Fitting a minibinder to an acyl carrier protein

The surface this binder covers runs along the first helix of an acyl carrier protein from Gimesia and spreads onto nearby helices and loops. It is a patch of greasy side chains with charged ones around them, and the binder brings three helices and 74 residues to it.

The target sequence: MGIDLLDLVFRVEKRFEIKIPRDKVHELLNNGNTFDPPPNRWIDFRVSDFLELIEVLMAEQKPESKLNIFEGVKQDIMDCLLVEEEEVTLNAWMARDLGME

The starting binder: QEEELASLRARAMYILFENYWDAKEEWIARNGTDELSDKEFEELMEELLEELAEEFGESFTEKFLERFLRRRRR

The predicted pose of the binder on its target:
């Protein structure tokens, strides 16, 4: 469904005081394809894929930040998906492993 | 059957994503806020899901709305 992803985006934007553009989220879900016709299938992605996106945005928008990006993203994933810290590994799949819907 | 459900969910997700950023900007402009509060975000998502229910049917979206609100409310 994608509701959890929007919730996660909201939480991360708030924690890090950044803006996550629609096009960047679309890249995660559609392997870089544009808005022209959406795929018929939801594309799963890994924690590391999401983290890399946030790292790029932080470097662009908050280069002076001293926040630990992975720890913050991990906490937001835990709160959003109601999963334990040890489940949130870099190679975990957001939907199939962590239950993102 | 399962393939059809997955395709329907994918279409609903793209509609939700297409509308979210536009609705957020409209909400910010309408309310004169810089960012959404947690309650405002929940209200916005409820509005978007109600719009999906009108298009895809109430039973289709009902469980997603219930799950979303339950998780946000703990």
């Amino acid at each position: 469904m994608g509701i959890d992803l929007l919730d996660l985006v909201f939480r991360v934007e708030k924690r890090f005081e950044i803006k996550i553009p629609r096009d960047k989220v679309h890249e995660l879900l559609n392997n870089g394809n544009t808005f022209d016709p959406p795929p018929n299938r939801w594309i799963d992605f890994r924690v590391s894929d999401f983290l890399e996106l946030i790292e790029v945005l932080m470097a662009e928008q908050k280069p002076e930040s001293k926040l630990n990006i992975f720890e913050g993203v991990k906490q937001d994933i835990m709160d959003c998906l109601l999963v334990e810290e040890e489940e949130v590994t870099l190679n975990a799949w957001m939907a199939r492993d962590l239950g993102m819907e | 059957q399962e393939e059809e459900l997955a395709s329907l969910r994918a279409r609903a997700m793209y509609i939700l994503f297409e509308n979210y950023w536009d609705a957020k900007e409209e909400w910010i402009a309408r309310n004169g806020t810089d960012e959404l509060s947690d309650k405002e975000f929940e209200e916005l998502m409820e509005e978007l899901l109600e719009e999906l229910a009108e298009e895809f049917g109430e039973s289709f979206t009902e469980k997603f709305l219930e799950r979303f609100l339950r998780r946000r409310r703990r």

Every structure and outcome here is a computer prediction of the interface, and none is a laboratory measurement. Each design adds mutations to the reference, meaning the best binder so far, which at first is the starting one. Mutations always refer to binder residues.

Would a design with p.Arg71Phe and p.Arg72Gly bind better or worse than the reference? Worse, the prediction says. In the binder's third helix, Arg71 forms a salt bridge with target Asp4 and a hydrogen bond to the backbone of target Leu81, while Arg72 pairs with target Asp7. Phenylalanine rests against the target's Ile3 and Asp7, and glycine makes no lasting contact. Leaving those aspartates without their arginines probably costs more than the ring recovers.

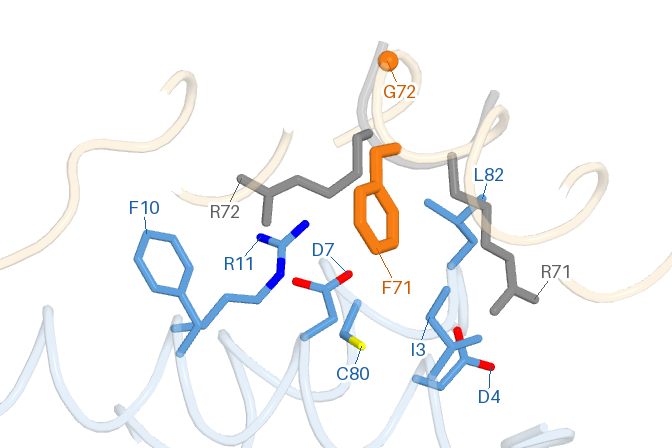
The p.Arg71Phe and p.Arg72Gly sites near target Ile3, Asp4 and Asp7, with old side chains gray, new ones orange and target residues blue. Here and below, any dashes link polar atoms that lie close in one sampled model; the text follows the consensus of the predictions, so the two can differ.

Should we expect p.Asp38Thr, p.Phe41Leu and p.Arg67Lys to leave binding intact or change it? The predicted change is for the worse. The binder shifts position. In its second helix, Thr38 gives up a salt bridge to target Lys14, and Leu41 meets the target's Glu13 and Lys14, where phenylalanine covered Leu6, Asp7 and Phe10. Binder Lys67 keeps target Asp4 but swaps Glu101 for Asp7. The large ring may have helped hold the binder in place.

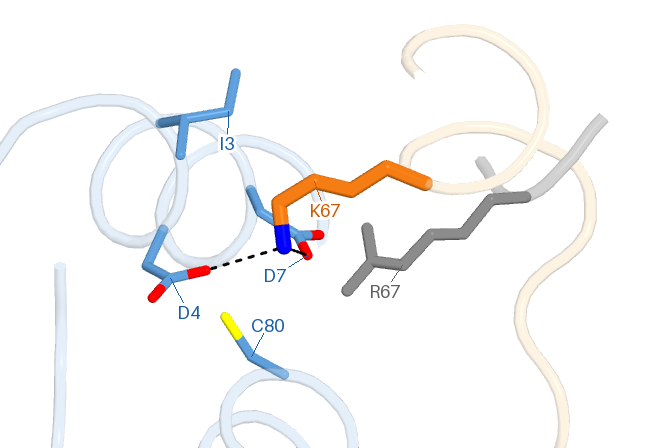
The p.Arg67Lys site with target Ile3, Asp4 and Asp7, the old binder overlaid on the new pose.

What verdict do p.Met13Arg, p.Asp34Gln and p.Asp38Glu earn? Neutral: predicted binding is flat. On the binder's first helix, Arg13 stays beside target Met1 and trades Gly2 for Trp42, while Gln34, in a loop, only grazes the target. Binder Glu38 loses the bridge to target Lys14, but binder Glu35 picks it up, which may compensate.

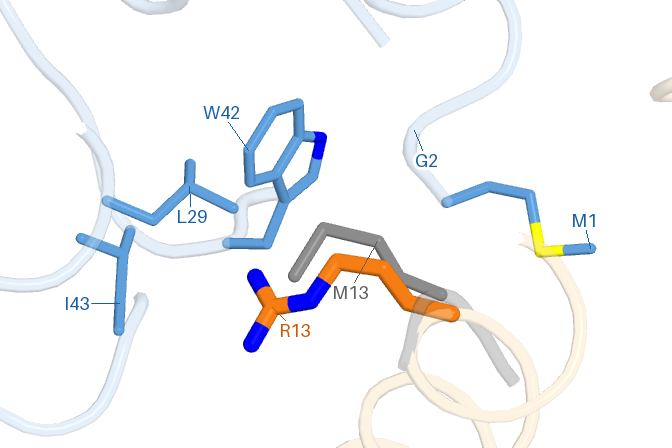
The p.Met13Arg site with target Met1, Gly2 and Trp42.

Do p.Tyr14Leu, p.Leu36Ile and p.Phe41Tyr make a better or worse binder? A far worse one, by prediction. Binder Tyr14 lies across the target's Pro38 and Pro39, whereas leucine reaches only Pro39. Binder Ile36 settles against target Phe10, but Tyr41 keeps only that same partner, losing Leu6 and Asp7. An added hydroxyl may fit poorly on this greasy patch, though the smaller residue at binder position 14 could matter as much.

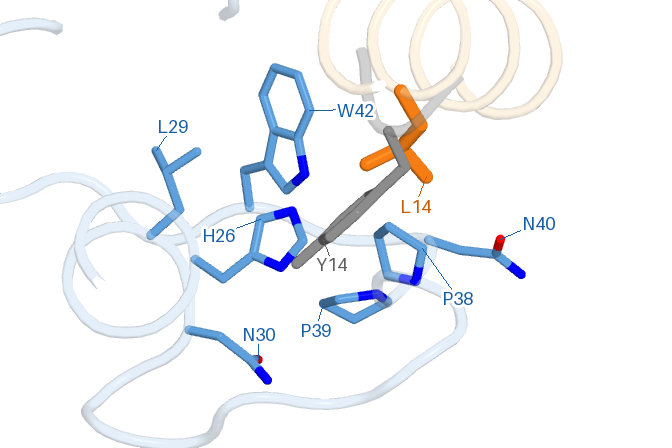
The p.Tyr14Leu site with target Pro38, Pro39 and Trp42.

Does binding stay intact with p.Tyr20Met, p.Lys24Glu and p.Arg67Lys? It is predicted to fall sharply. Binder Met20 still touches target Leu6, but the charge reversal at position 24 turns a salt bridge with target Glu13 into a likely repulsion. Binder Lys67 holds target Asp4 and loses Glu101. Nearby, binder Trp21 also lets go of the target's Ile20 backbone and Pro21.

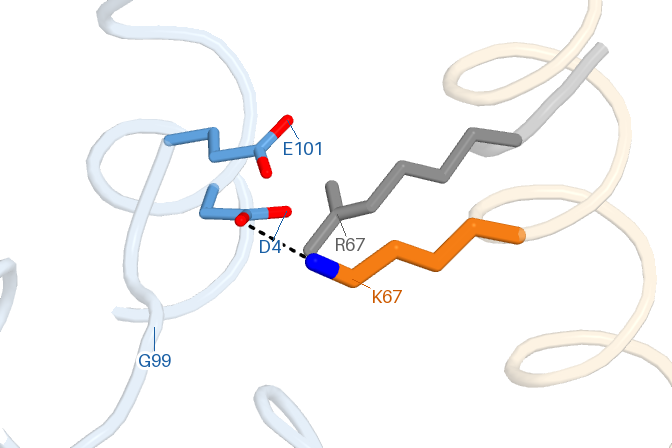
The p.Arg67Lys site with target Asp4 and Glu101.

How should we judge p.Ser7Arg, p.Phe17Ser and p.Leu49Phe? As neutral, with computed binding about level. Binder Phe17 touches the target's Gly2, Leu5, Leu6, Val25 and Leu29, and serine gives up almost all of that. Binder Phe49 keeps leucine's contact with target Ile3, and Arg7 stays marginal. The ring at position 17 seems less important than its many neighbours suggest.

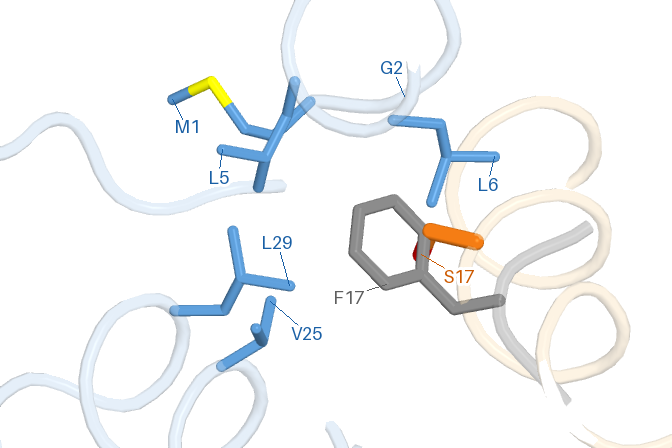
The p.Phe17Ser site with target Leu5, Leu6, Val25 and Leu29.

Would p.Phe41Val, p.Arg67Val and p.Phe68Met improve on the reference or fall short? They fall far short in the prediction, which finds no reliable binding arrangement. The design removes the rings that cover the target's Phe10 and Ile3, along with the arginine bridging its Asp4 and Glu101. New contacts cannot be read, so no single loss takes the blame.

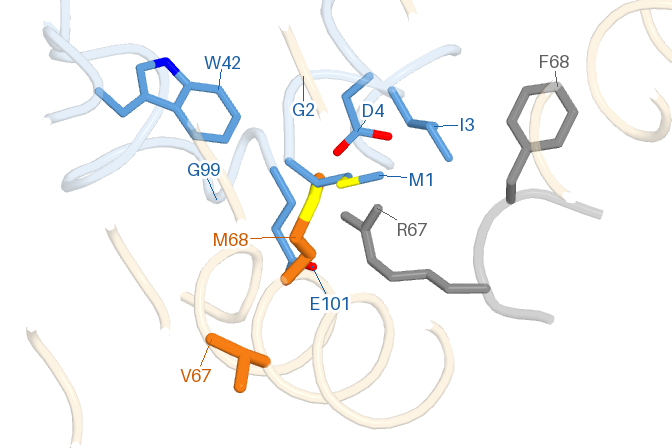
The p.Phe68Met and p.Arg67Val sites near target Ile3, Asp4 and Glu101, with the variant overlaid on the earlier pose.

Should p.Ser7Gln, p.Asp38Asn and p.Phe64Trp change binding? The prediction leaves it intact. Binder Gln7 reaches target Asn40, and Trp64 covers target Ile3 as phenylalanine did. Uncharged Asn38 drops the bridge to target Lys14, which instead hydrogen bonds to the backbone of binder Leu36. That bridge appears replaceable.

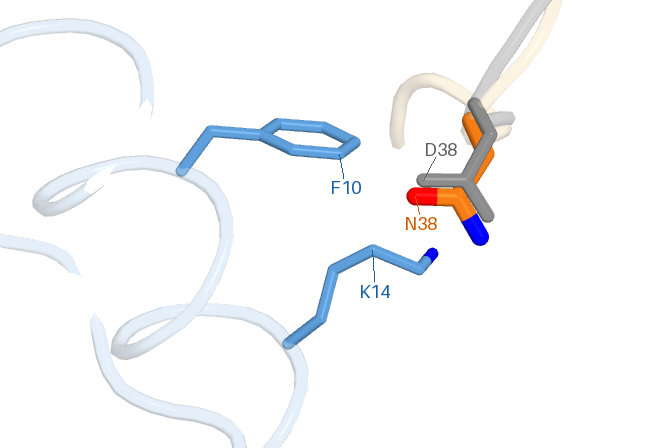
The p.Asp38Asn site with target Phe10 and Lys14.

What is the verdict on p.Tyr14Thr, p.Tyr20Pro and p.Met45Leu? Strongly unfavourable: predicted binding drops, and the binder finds no dependable placement. The original binder Tyr14 meets the target's proline pair, while Tyr20 and Met45 both touch target Leu6. Proline lacks the backbone hydrogen a helix needs, so it may distort the first helix on top of any lost packing.

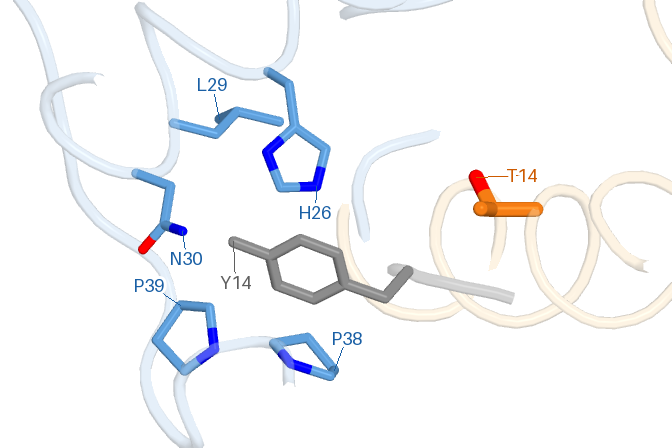
The p.Tyr14Thr site near target Pro38 and Pro39, with the variant overlaid on the earlier pose.

Would the p.Met13Glu and p.Phe17Val variant bind better or worse? Better, as predicted, and it becomes the reference. Binder Glu13 hydrogen bonds to the backbone of target Met1, where methionine only made packing contact, and Val17 sits against target Gly2. Elsewhere, binder Tyr14 gains target Trp42 and binder Arg9 pairs with target Glu101. An acid may suit the start of the target chain, and a smaller neighbour may let the helix settle, but their effects cannot be separated.

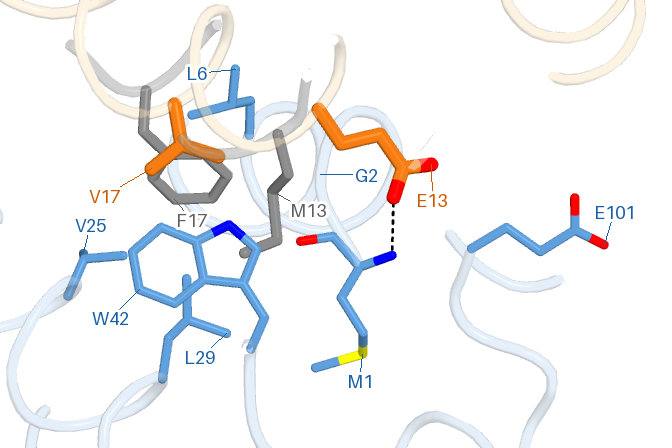
The p.Phe17Val and p.Met13Glu sites with target Met1, Gly2, Leu6 and Trp42.

Do p.Leu16Ile and p.Phe68Tyr preserve binding or alter it? They alter it for the worse in the model. Both binder positions keep target Ile3, but Ile16 loses target Leu6 and Tyr68 loses target Asp7. Shifting a branch or adding a hydroxyl looks modest, yet the fit around Ile3 may be too close for it.

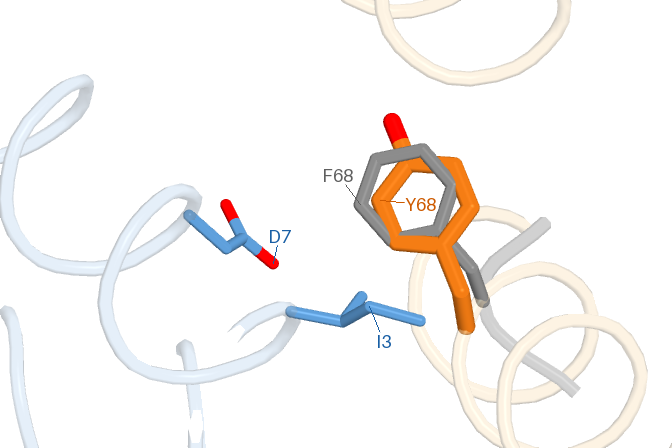
The p.Phe68Tyr site with target Ile3 and Asp7.

What verdict fits p.Glu18Ser, p.Ile28Lys and p.Glu51Ser? Favourable: predicted binding rises, and this design is the new reference. Binder Ser18 keeps the backbone hydrogen bond to target Arg22 and adds a hydrogen bond to target His26, plausibly because its short hydroxyl fits there. Binder position 51 stays off the interface, and Lys28 comes near the like-charged target Lys19. Serine 18 is the likeliest contributor, though it is never tried alone.

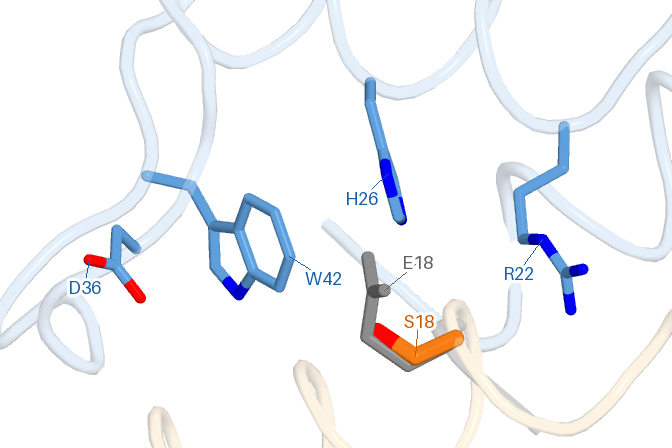
The p.Glu18Ser site with target Arg22 and His26.

Is a design with p.Arg11Met, p.Phe41Asp and p.Arg71Met better or worse? It is predicted to be far worse, with no trustworthy bound structure. Binder Arg11 had touched target Pro38, and Arg71 had bridged to target Asp4, which methionine cannot do. An aspartate at binder position 41 would face the target's Phe10 and Asp7, probably a poor match for both the ring and the acid.

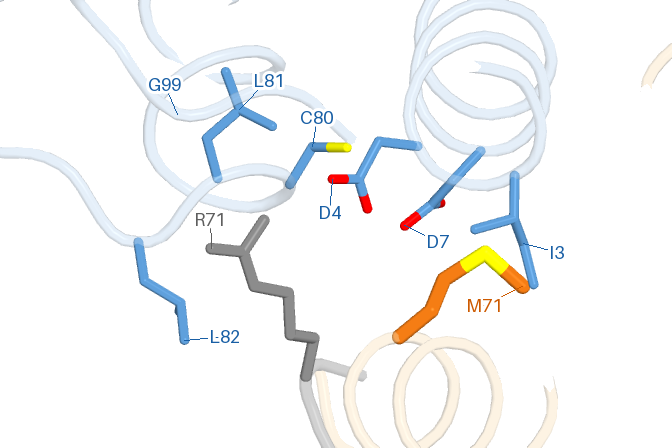
The p.Arg71Met site with target Asp4, Leu81 and Leu82.

Should we expect p.Leu16Arg, p.Phe64Tyr and p.Arg67Trp to leave binding as it is? No, the model shows a large decline. Binder Arg16 only brushes the target's Ile3 and Leu6, where leucine sat snugly, and its charge is likely unwelcome there. Binder Tyr64 still meets target Ile3. Binder Trp67 touches the target's Ile3 and Glu101 but replaces neither of arginine's salt bridges.

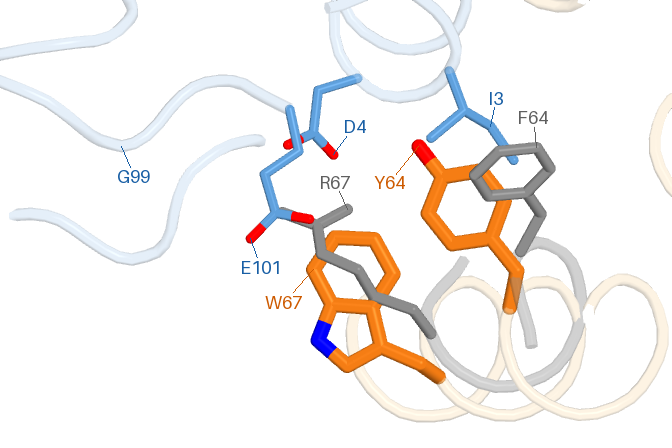
The p.Arg67Trp and p.Phe64Tyr sites with target Ile3, Asp4 and Glu101.

How do p.Arg67Tyr, p.Arg73Ala and p.Arg74Gln fare? Favourably: computed binding goes up, and all three pass into the reference. Binder Tyr67 gives up the salt bridges but lies against the target's Ile3, Asp4 and Glu101 and hydrogen bonds to Asp4. It may succeed by combining a ring with a polar bond that the tryptophan design lacked. Binder Gln74 also rests more firmly on target Leu82 and could share the credit, while Ala73 makes no lasting contact.

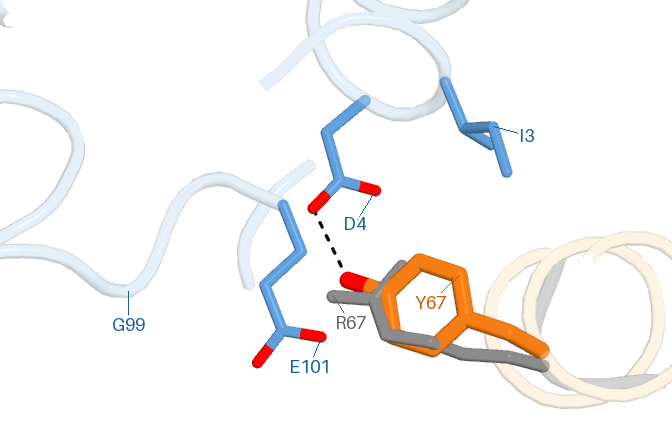
The p.Arg67Tyr site with target Ile3, Asp4 and Glu101.

Would p.Gln1Ser, p.Ser59Glu and p.Arg71Lys bind better or worse? Neither, the prediction says, so the reference stays. Binder positions 1 and 59 are away from the target. Binder Lys71 loses the hydrogen bond to target Leu81 but keeps the bridge to target Asp4, suggesting that charge is what counts.

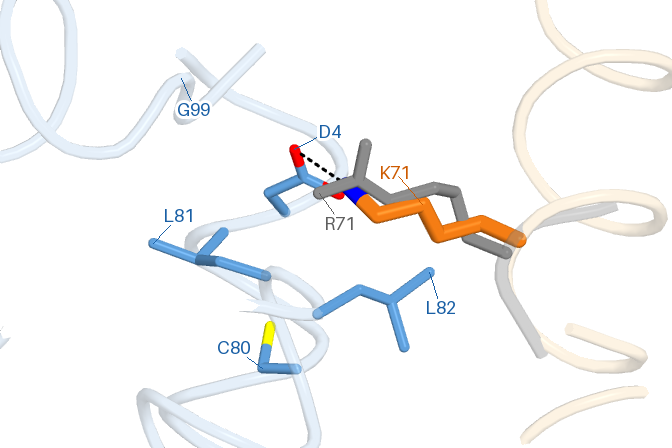
The p.Arg71Lys site with target Asp4, Leu81 and Leu82.

Do p.Ala12Val and p.Arg71Lys together change binding? Predicted binding stays intact. Binder position 12 has no lasting target contact either way, and Lys71 again pairs with target Asp4 while touching Leu81 and Leu82. Binder Ser18 loses its bond to target His26 without an evident penalty, a caution against crediting that bond too heavily.

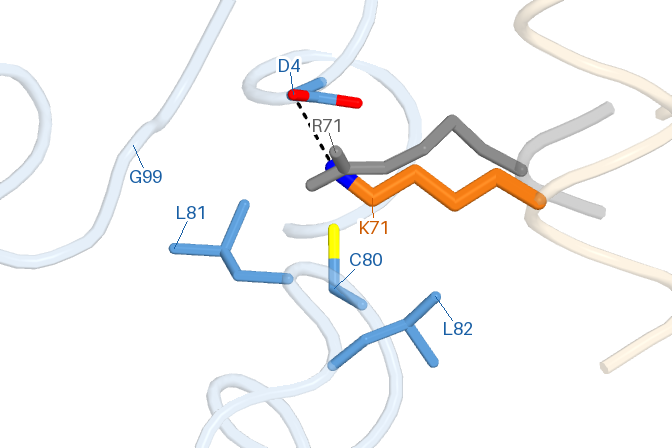
The p.Arg71Lys site among target Asp4, Cys80, Leu81 and Leu82.

What verdict goes to p.Arg11Ala, p.Asp38Thr and p.Tyr67Thr? Very unfavourable, with a steep predicted fall. Binder position 11 is not engaging the target, and Thr38 loses the bridge to target Lys14. Binder Thr67 hydrogen bonds to target Glu101 but no longer reaches Ile3 or Asp4. Since earlier designs tolerate losing the Lys14 bridge, the missing tyrosine is the stronger suspect, although threonine at position 38 may also hurt.

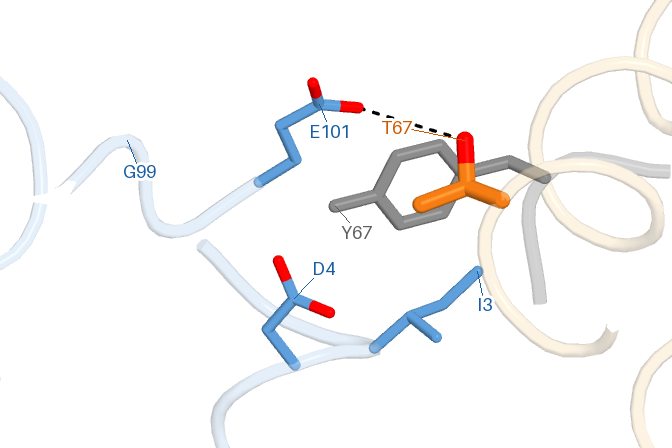
The p.Tyr67Thr site with target Ile3, Asp4 and Glu101.

Would p.Ala6Leu, p.Ser7Glu and p.Leu49Val help or hurt? Neither: modelled binding is about the same. Binder Leu6 and Glu7 make no lasting contact, giving up serine's hydrogen bond to target Asn40, and Val49 scarcely reaches target Ile3. Binder Tyr14 and Met45 pick up those two target residues, perhaps offsetting the losses.

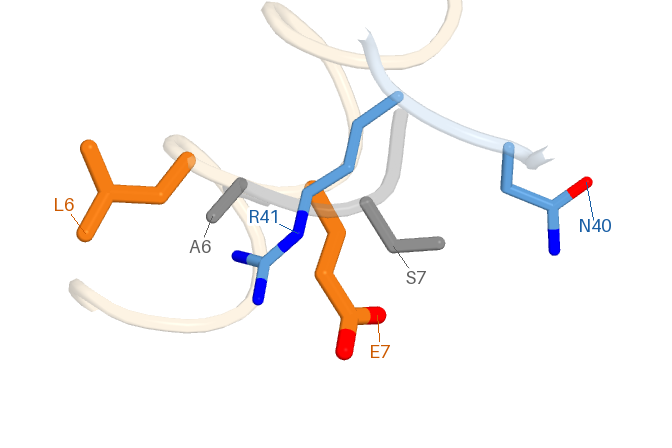
The p.Ser7Glu and p.Ala6Leu sites with target Asn40 and Arg41.

The best design overall carries p.Met13Glu, p.Phe17Val, p.Glu18Ser, p.Ile28Lys, p.Glu51Ser, p.Arg67Tyr, p.Arg73Ala and p.Arg74Gln. It is predicted to bind far better than the starting binder, with a confidently modelled interface.

Its sequence: QEEELASLRARAEYILVSNYWDAKEEWKARNGTDELSDKEFEELMEELLESLAEEFGESFTEKFLEYFLRRRAQ

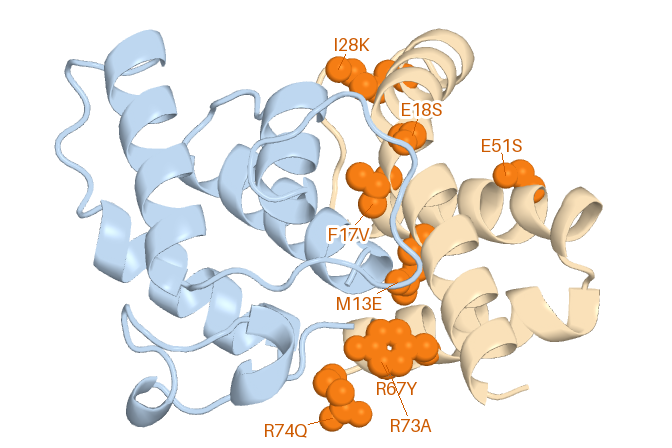
The final complex, with the target pale blue, the binder pale orange and side chains that differ from the start as orange spheres.

The predictions favour a hydrophobic cover over the target's Ile3, Leu6 and Phe10, built from binder Leu16, Tyr20, Phe41, Met45 and Phe68, with Tyr14 against target Trp42. Every design that alters one of these does worse, though always alongside other mutations. Binder Trp21, which touches target Leu6, Pro21, Arg22 and Val25, is never varied. Position 17 can be small, and position 49 accepts different hydrophobic sizes.

Around that core, the predictions favour binder Glu13 near the start of the target chain, Ser18 beside target Arg22 and His26, and Tyr67 spanning target Ile3 and Asp4. They also favour positive binder residues facing the target's acids: Lys24 for Glu13, arginine or lysine at 71 for Asp4, and Arg72 for Asp7. What they disfavour is charge on the greasy patch, acid facing acid, proline within the first helix, and trading away the ring at binder position 41 or the tyrosine at 67.